Side-chain edits in a minibinder against a DUF5655 protein

The target is a DUF5655 domain-containing protein from Hymenobacteraceae: MWTCPTCAQEFLRTNQTHSCLDKTEEDFLRGKSEVTVGLYRHFLEQYRTIGEFRVHPAKTMISLAKNTRFCSVHQLGRNFIDVCLPLNKVYDNTLCFHKIGHVGDQDINHYVRIYDKEDLNEEVLHYMKMAYDADALKGKSRS

The starting binder has 88 residues: SDFLDQYRKGLKKLEPPDPMDLLMFLHRVFDRHPEPELAKEIAEIAKEQLGKIMPDMPDLDEWVEDVALEAWDDHLAFEAEQKAEENQ

Predicted structure:
């Protein structure tokens, strides 16, 4: 058992690589290609047409939140970004998700890999709106 | 009341879990139920269920604990940002 002397997080391996301090949005973008940064910013612009949200740059990924985290940008690749949309059931009758994973029945991770701006088409925007609208209902339950 | 049972059902359906799937799921659980003891309960449920699916994985318990601790620590950062925004 090893405790990081900076952040106090515990790990099984000594000197385990981890996101020790909170990152900013710029920390995630630093060193990424202009293509990838452009895709990321375009993705956020498209989500802004759906509604207002915060950008939560955490230790391992950038999440978008209003009442809860309704979307995560979990990889900024060489010339693509990977995003996750949690939805309430499996939508496997489409080609826009490159992976669908789940741990529970109601929060099912739908993964989209975006290589160019045209990958954010009407179908993907529809699922982006679904994830956003599901979060709005959760906020009403919490208030 | 049913949320721990829901997690047990979901974990029984998993083939070997992707750490990313578990991490993102825990983020959303903590967004809805910001209770530190929940991370421990979910970790115990995950160890039990995944142990049945992968009985020969010797590091499973430690892996599950690391994922749960990372998710909880990330949730604390999320809460701090939410409080900071509310004070603006």
């Amino acid at each position: 058992m090893w405790t990081c002397p900076t952040c106090a997080q515990e790990f099984l391996r000594t000197n385990q690589t981890h996101s020790c301090l909170d990152k900013t949005e710029e920390d995630f973008l630093r060193g990424k290609s202009e293509v990838t940064v452009g895709l990321y910013r375009h993705f956020l612009e498209q989500y802004r047409t759906i509604g207002e949200f915060r950008v939560h740059p955490a230790k391992t990924m950038i999440s978008l939140a209003k009442n809860t985290r309704f979307c995560s940008v979990h990889q900024l690749g060489r010339n693509f970004i990977d995003v996750c949309l949690p939805l309430n059931k499996v939508y496997d009758n489409t080609l826009c998700f490159h992976k669908i994973g789940h741990v529970g029945d109601q929060d099912i991770n739908h993964y989209v890999r975006i290589y160019d701006k045209e990958d954010l088409n009407e179908e993907v925007l529809h699922y982006m709106k679904m994830a956003y609208d599901a979060d709005a209902l959760k906020g009403k339950s919490r208030s | 009341s049913d949320f721990l049972d829901q997690y047990r059902k979901g974990l029984k359906k998993l083939e070997p879990p992707d750490p990313m799937d578990l991490l993102m799921f825990l983020h959303r659980v903590f967004d809805r139920h910001p209770e530190p003891e929940l991370a421990k309960e979910i970790a115990e449920i995950a160890k039990e269920q995944l142990g049945k699916i992968m009985p020969d994985m010797p590091d499973l318990d430690e892996w599950v604990e690391d994922v749960a601790l990372e998710a909880w620590d990330d949730h604390l950062a999320f809460e701090a940002e939410q409080k900071a925004e509310e004070n603006q």

The site spans target strands bearing His74, Cys84, Asn109 and Tyr111, and loops bearing Met61, Arg69 and Val103. The binder lays its second helix across this surface, with its first and fourth helices reaching the edges. Every structure and binding outcome here is computed rather than measured. Each round edits the baseline, the best design so far, and residues belong to the binder unless marked as the target's.

In round 1, Asp31Leu/Asp74Phe produces weaker predicted binding. In the baseline, Asp31 in the second helix forms a salt bridge with target Arg69 and a hydrogen bond to its backbone, while Asp74 in the fourth bonds to the backbone of target Lys59. Hydrophobic side chains cannot make these bonds, but the variant has no reliable pose, and neither edit can be blamed alone.

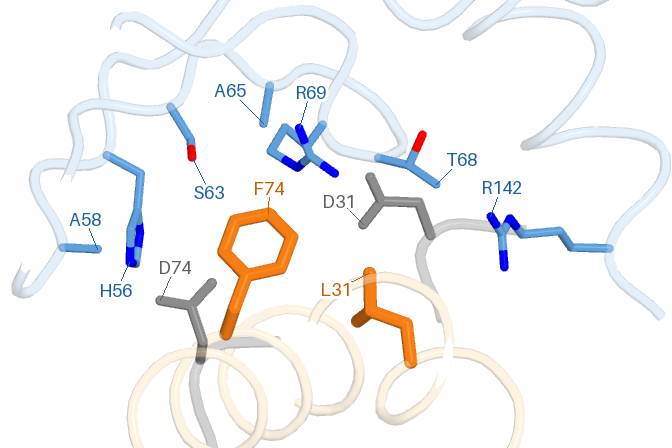
Asp31Leu/Asp74Phe near target Ala58, Thr68 and Arg69, with old side chains gray, new ones orange and target residues blue. The close-ups each come from a single predicted structure, whose polar contacts are dashed; the description keeps to bonds found in a majority of the models.

In round 2, Gln6Glu leaves predicted affinity about the same. This first-helix residue still rests against target Gln106 and adds a hydrogen bond to its backbone, perhaps merely replacing a bond to water. The edit is not kept.

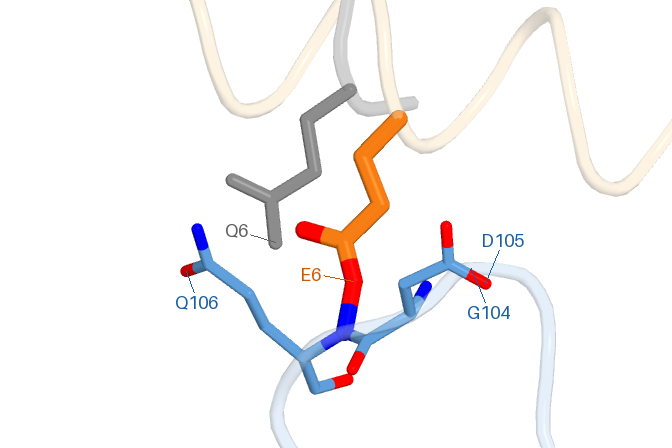
Gln6Glu beside target Gly104, Asp105 and Gln106.

In round 3, Phe78Leu is estimated to make little difference to binding. The fourth-helix ring touches target His56, Ala65 and Arg69, whereas leucine reaches only the histidine. The extra coverage appears dispensable, though Phe78 stays.

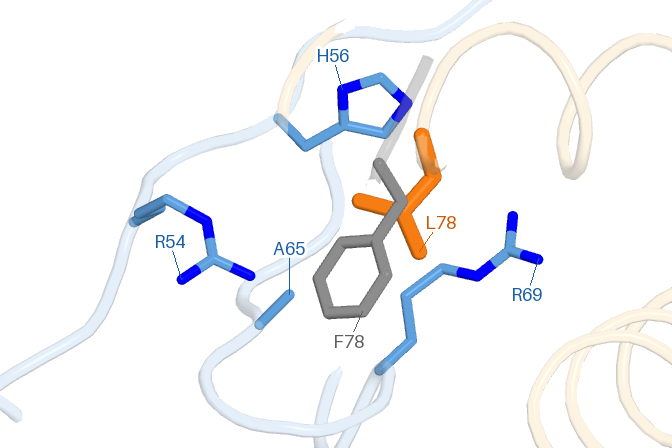
Phe78Leu among target His56, Ala65 and Arg69.

Carrying Met24Ile/Asp73Glu in round 4, the binder is expected to attach more firmly. In the middle of the second helix, Ile24 keeps methionine's contacts with target Met61, Cys84 and Asn109 but gives up target Ser72 and His74. Being less flexible, it may lose less freedom on binding. Glu73 in the fourth helix preserves a salt bridge to target Lys59. This round cannot divide the credit, and both edits enter the baseline.

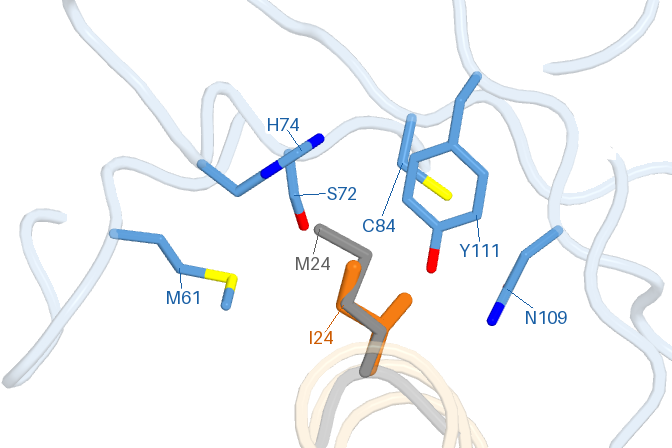
Met24Ile among target Met61, Cys84 and Asn109.

In round 5, Asp31Tyr makes for a far worse predicted binder. A bulky, neutral ring replaces the carboxylate paired with target Arg69. Lost charge and crowding are both plausible causes, but no dependable structure is available to tell them apart.

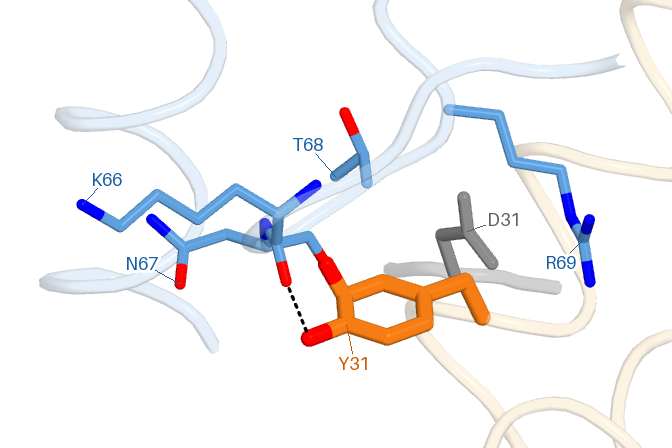
Asp31Tyr near target Asn67, Thr68 and Arg69.

With Glu73Asp in round 6, predicted affinity roughly holds. The shorter acid loses its salt bridge and only grazes target Gln9 and Lys59. Because this variant differs from the start by Met24Ile alone, isoleucine probably accounts for the gain in round 4. The baseline keeps Glu73.

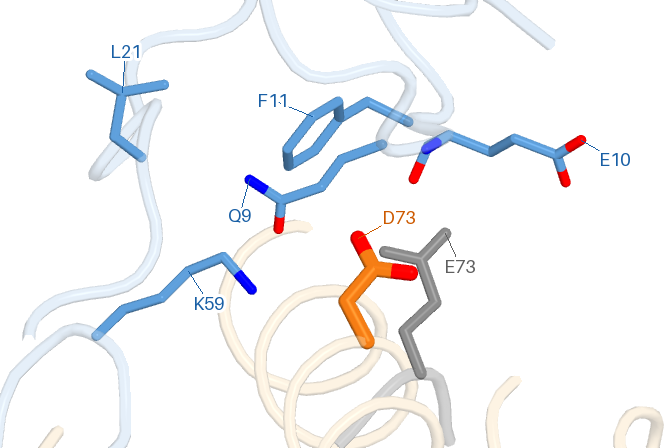
Glu73Asp near target Gln9 and Lys59.

In round 7, Ile24Phe produces weaker modelled binding. The ring adds contacts with target Ser72, His74 and Tyr111, but nearby Asp21 loses its salt bridge to target Lys99 and its backbone hydrogen bond to target Asn109. A larger side chain can touch more surface while, apparently, displacing its neighbours from better interactions.

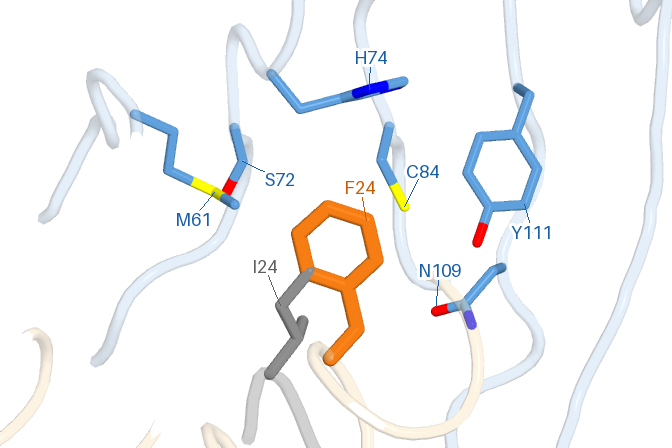
Ile24Phe among target Met61, His74, Asn109 and Tyr111.

In round 8, Asp31Gly compromises predicted affinity. Glycine has no side chain to offer target Arg69 and tends to destabilize helices. Either could matter, although the binder's placement is too uncertain to show it.

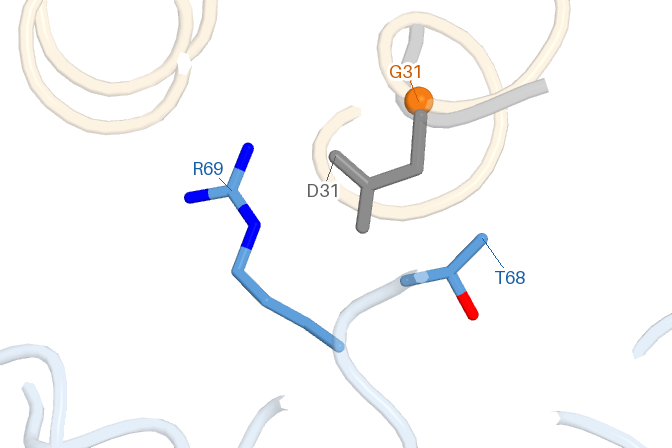
Asp31Gly beside target Thr68 and Arg69.

In round 9, Asp31Ser/Arg32Asp is estimated to diminish binding. Ser31 hydrogen-bonds to target Arg69 but cannot form the salt bridge. Position 32 exchanges a salt bridge with target Asp107 for one with target Arg142 and no longer puts a positive charge near target Lys138. The new interactions seem not to repay the losses, and the baseline stands.

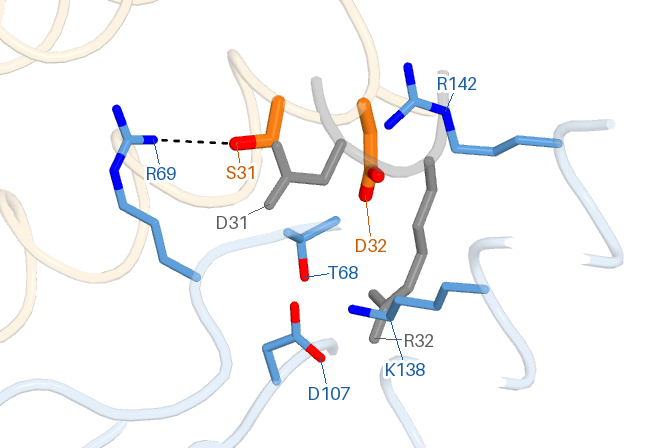
Asp31Ser/Arg32Asp with target Arg69, Asp107, Lys138 and Arg142.

Carrying Ala39Val/Lys40Glu in round 10, the binder is predicted to attach more firmly. Neither third-helix position touches the target steadily, before or after. Elsewhere, Phe25 gains contact with target Gly104, while Glu73 loses its bridge to target Lys59. The contacts do not explain the gain, and both edits are carried forward.

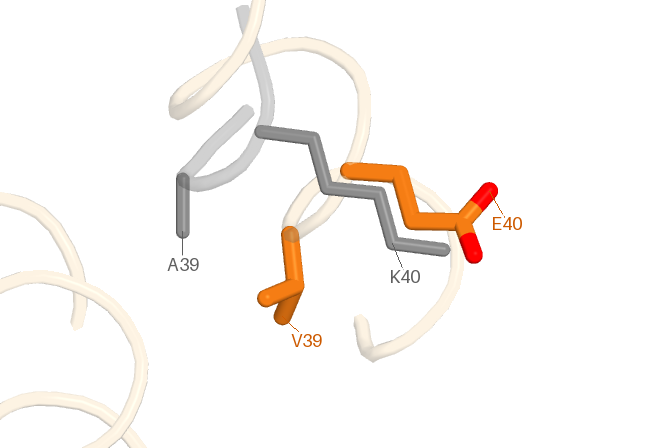
Ala39Val/Lys40Glu, with no target residue close enough to draw.

In round 11, Glu73Asp on this new baseline makes for an essentially unchanged predicted binder. Glutamate only brushes target Ser19, and aspartate only brushes target Gln9. As in round 6, the length of this acid seems unimportant, and Glu73 stays.

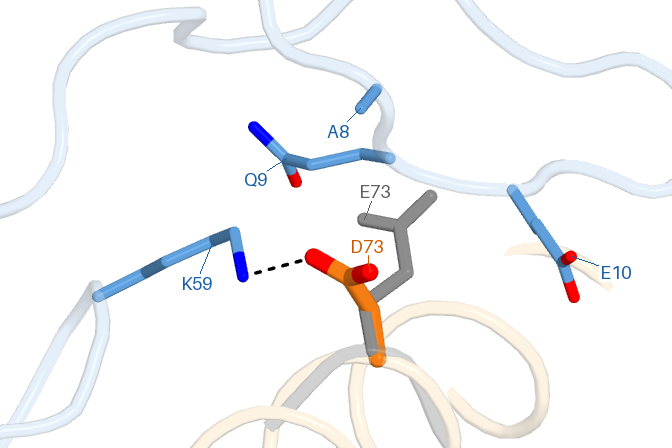
Glu73Asp near target Gln9 and Lys59, with the old binder laid onto the new pose.

As a result of His27Arg in round 12, predicted affinity decreases. Both side chains lie against target Met61 and Arg69 from the second helix. Arginine adds a hydrogen bond to target Ser63 but brings a positive charge close to target Arg69. That repulsion, which a mostly neutral histidine avoids, probably outweighs the new bond.

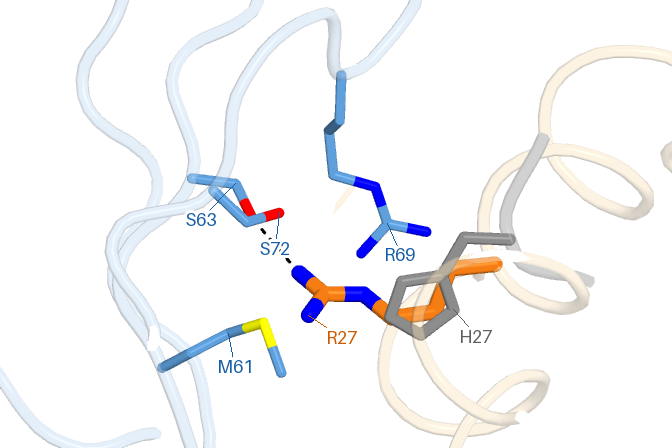
His27Arg among target Met61, Ser63 and Arg69.

In round 13, Phe25Leu produces weaker computed binding. Phenylalanine extends from the second helix over target Val103 and Gly104, while leucine meets only the valine. Glycine leaves the backbone exposed, which may suit a flat ring. The same substitution was tolerated at position 78, so a ring's value seems to depend on what it covers.

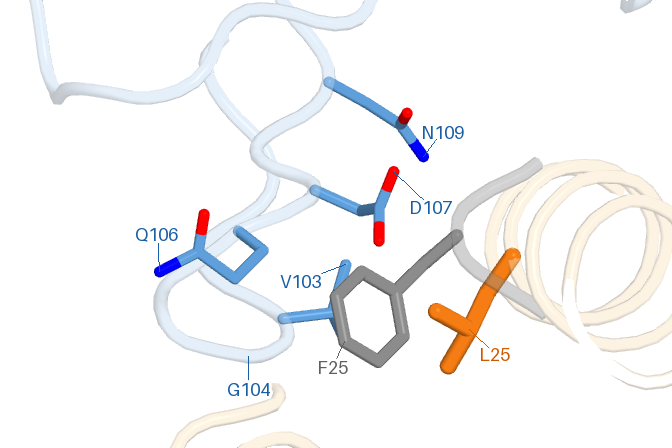
Phe25Leu beside target Val103 and Gly104.

In round 14, Met20His/Asp31Glu largely spares predicted affinity. His20, early in the second helix, retains contact with target Met61 and His74 and adds a hydrogen bond to the latter's backbone. Glu31 keeps both the salt bridge and the backbone bond to target Arg69, suggesting that charge matters more here than length. Neither edit is adopted.

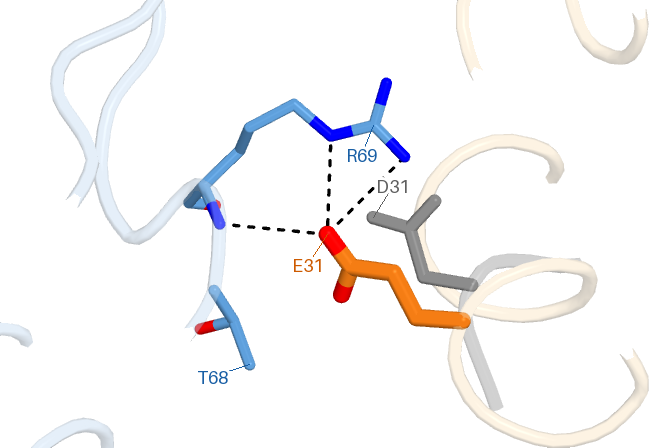
Asp31Glu beside target Thr68 and Arg69.

In round 15, Asp31Ser is estimated to diminish binding sharply. Serine scarcely reaches target Arg69, and the salt bridge and backbone hydrogen bond disappear. Even a small polar residue fares badly, which points to the missing carboxylate as the common problem. The drop exceeds that in round 9, but the baselines differ, so compensation by Arg32Asp is only a possibility.

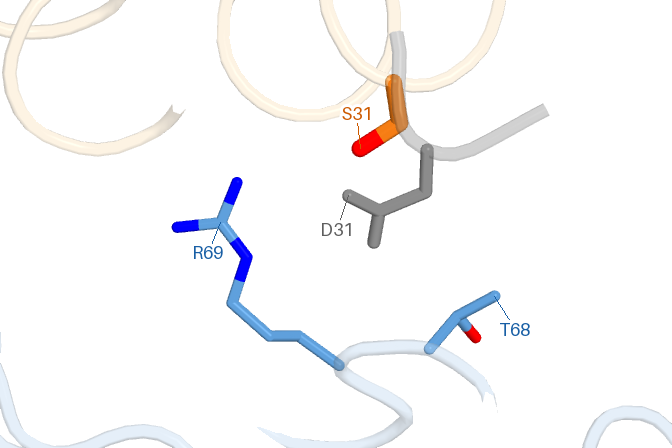
Asp31Ser beside target Thr68 and Arg69.

Carrying Leu14Ala in round 16, the binder is expected to attach more firmly. Leucine, in the loop before the second helix, touches target His102 and Val103. Alanine keeps only the valine contact, while neighbouring Glu15 now settles against target His102 and forms a backbone-to-backbone hydrogen bond with it. Trimming the side chain may let the main chains approach. Ala14 joins the baseline.

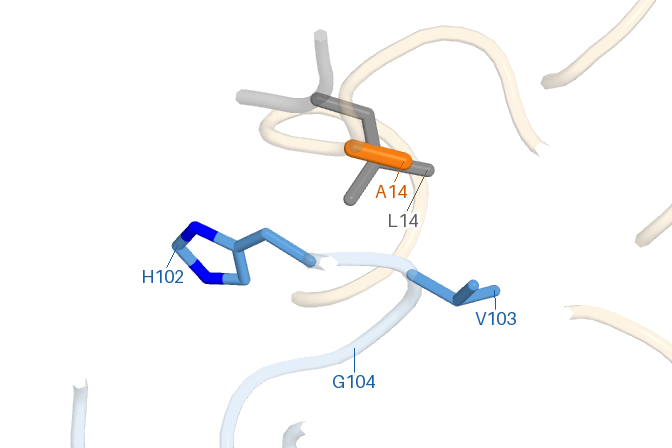
Leu14Ala beside target His102, Val103 and Gly104.

In round 17, Ala43Ile makes for a better predicted binder. Alanine in the third helix has no lasting target contact, and isoleucine only skims target Leu12. However, Glu40 and Glu65 gain salt bridges to target Arg13. The larger side chain may act indirectly, adjusting how the third and fourth helices meet that target loop. The edit is kept.

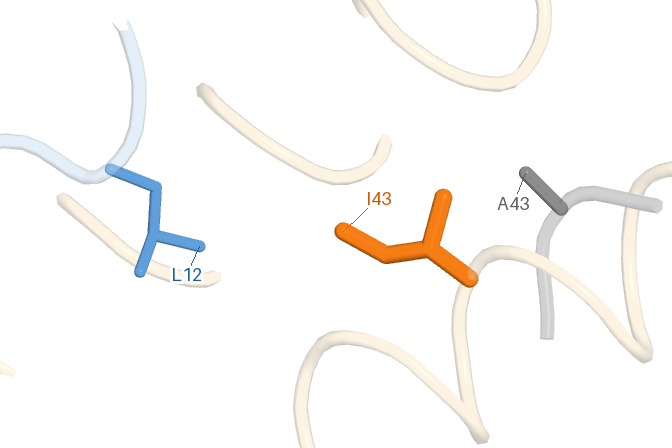
Ala43Ile near target Leu12.

The best design overall carries Leu14Ala/Met24Ile/Ala39Val/Lys40Glu/Ala43Ile/Asp73Glu. Its interface is modelled with confidence, and it is predicted to bind far better than the start. Its sequence is: SDFLDQYRKGLKKAEPPDPMDLLIFLHRVFDRHPEPELVEEIIEIAKEQLGKIMPDMPDLDEWVEDVALEAWEDHLAFEAEQKAEENQ

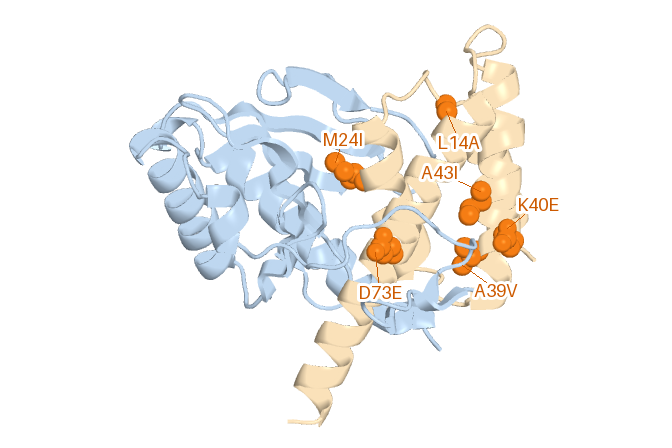
The final complex, with the target pale blue, the binder pale orange and side chains that differ from the start as orange spheres.

Taken together, the predictions favor an interface carried by the binder's second helix. Their clearest preference is an acid at position 31, facing target Arg69, since every variant with a neutral residue there fares worse. They favor isoleucine over a bulky ring at 24, phenylalanine over leucine at 25, and histidine over positively charged arginine at 27. In the final model, Asp18 and Asp21 also pair with target Lys99, and Arg28 and Arg32 with target Asp107, though none of these is edited alone.

Around that core, the predictions favor a small residue at 14, which appears to leave room for backbone pairing with target His102. They also favor Val39 and Glu40 as a pair, plus Ile43, near target Leu12 and Arg13. Positions 6, 20, 73 and 78 tolerate the substitutions tried. What they disfavor is leaving target Arg69 without its acid, placing a positive charge beside it, or adding central bulk at the expense of neighbouring polar bonds.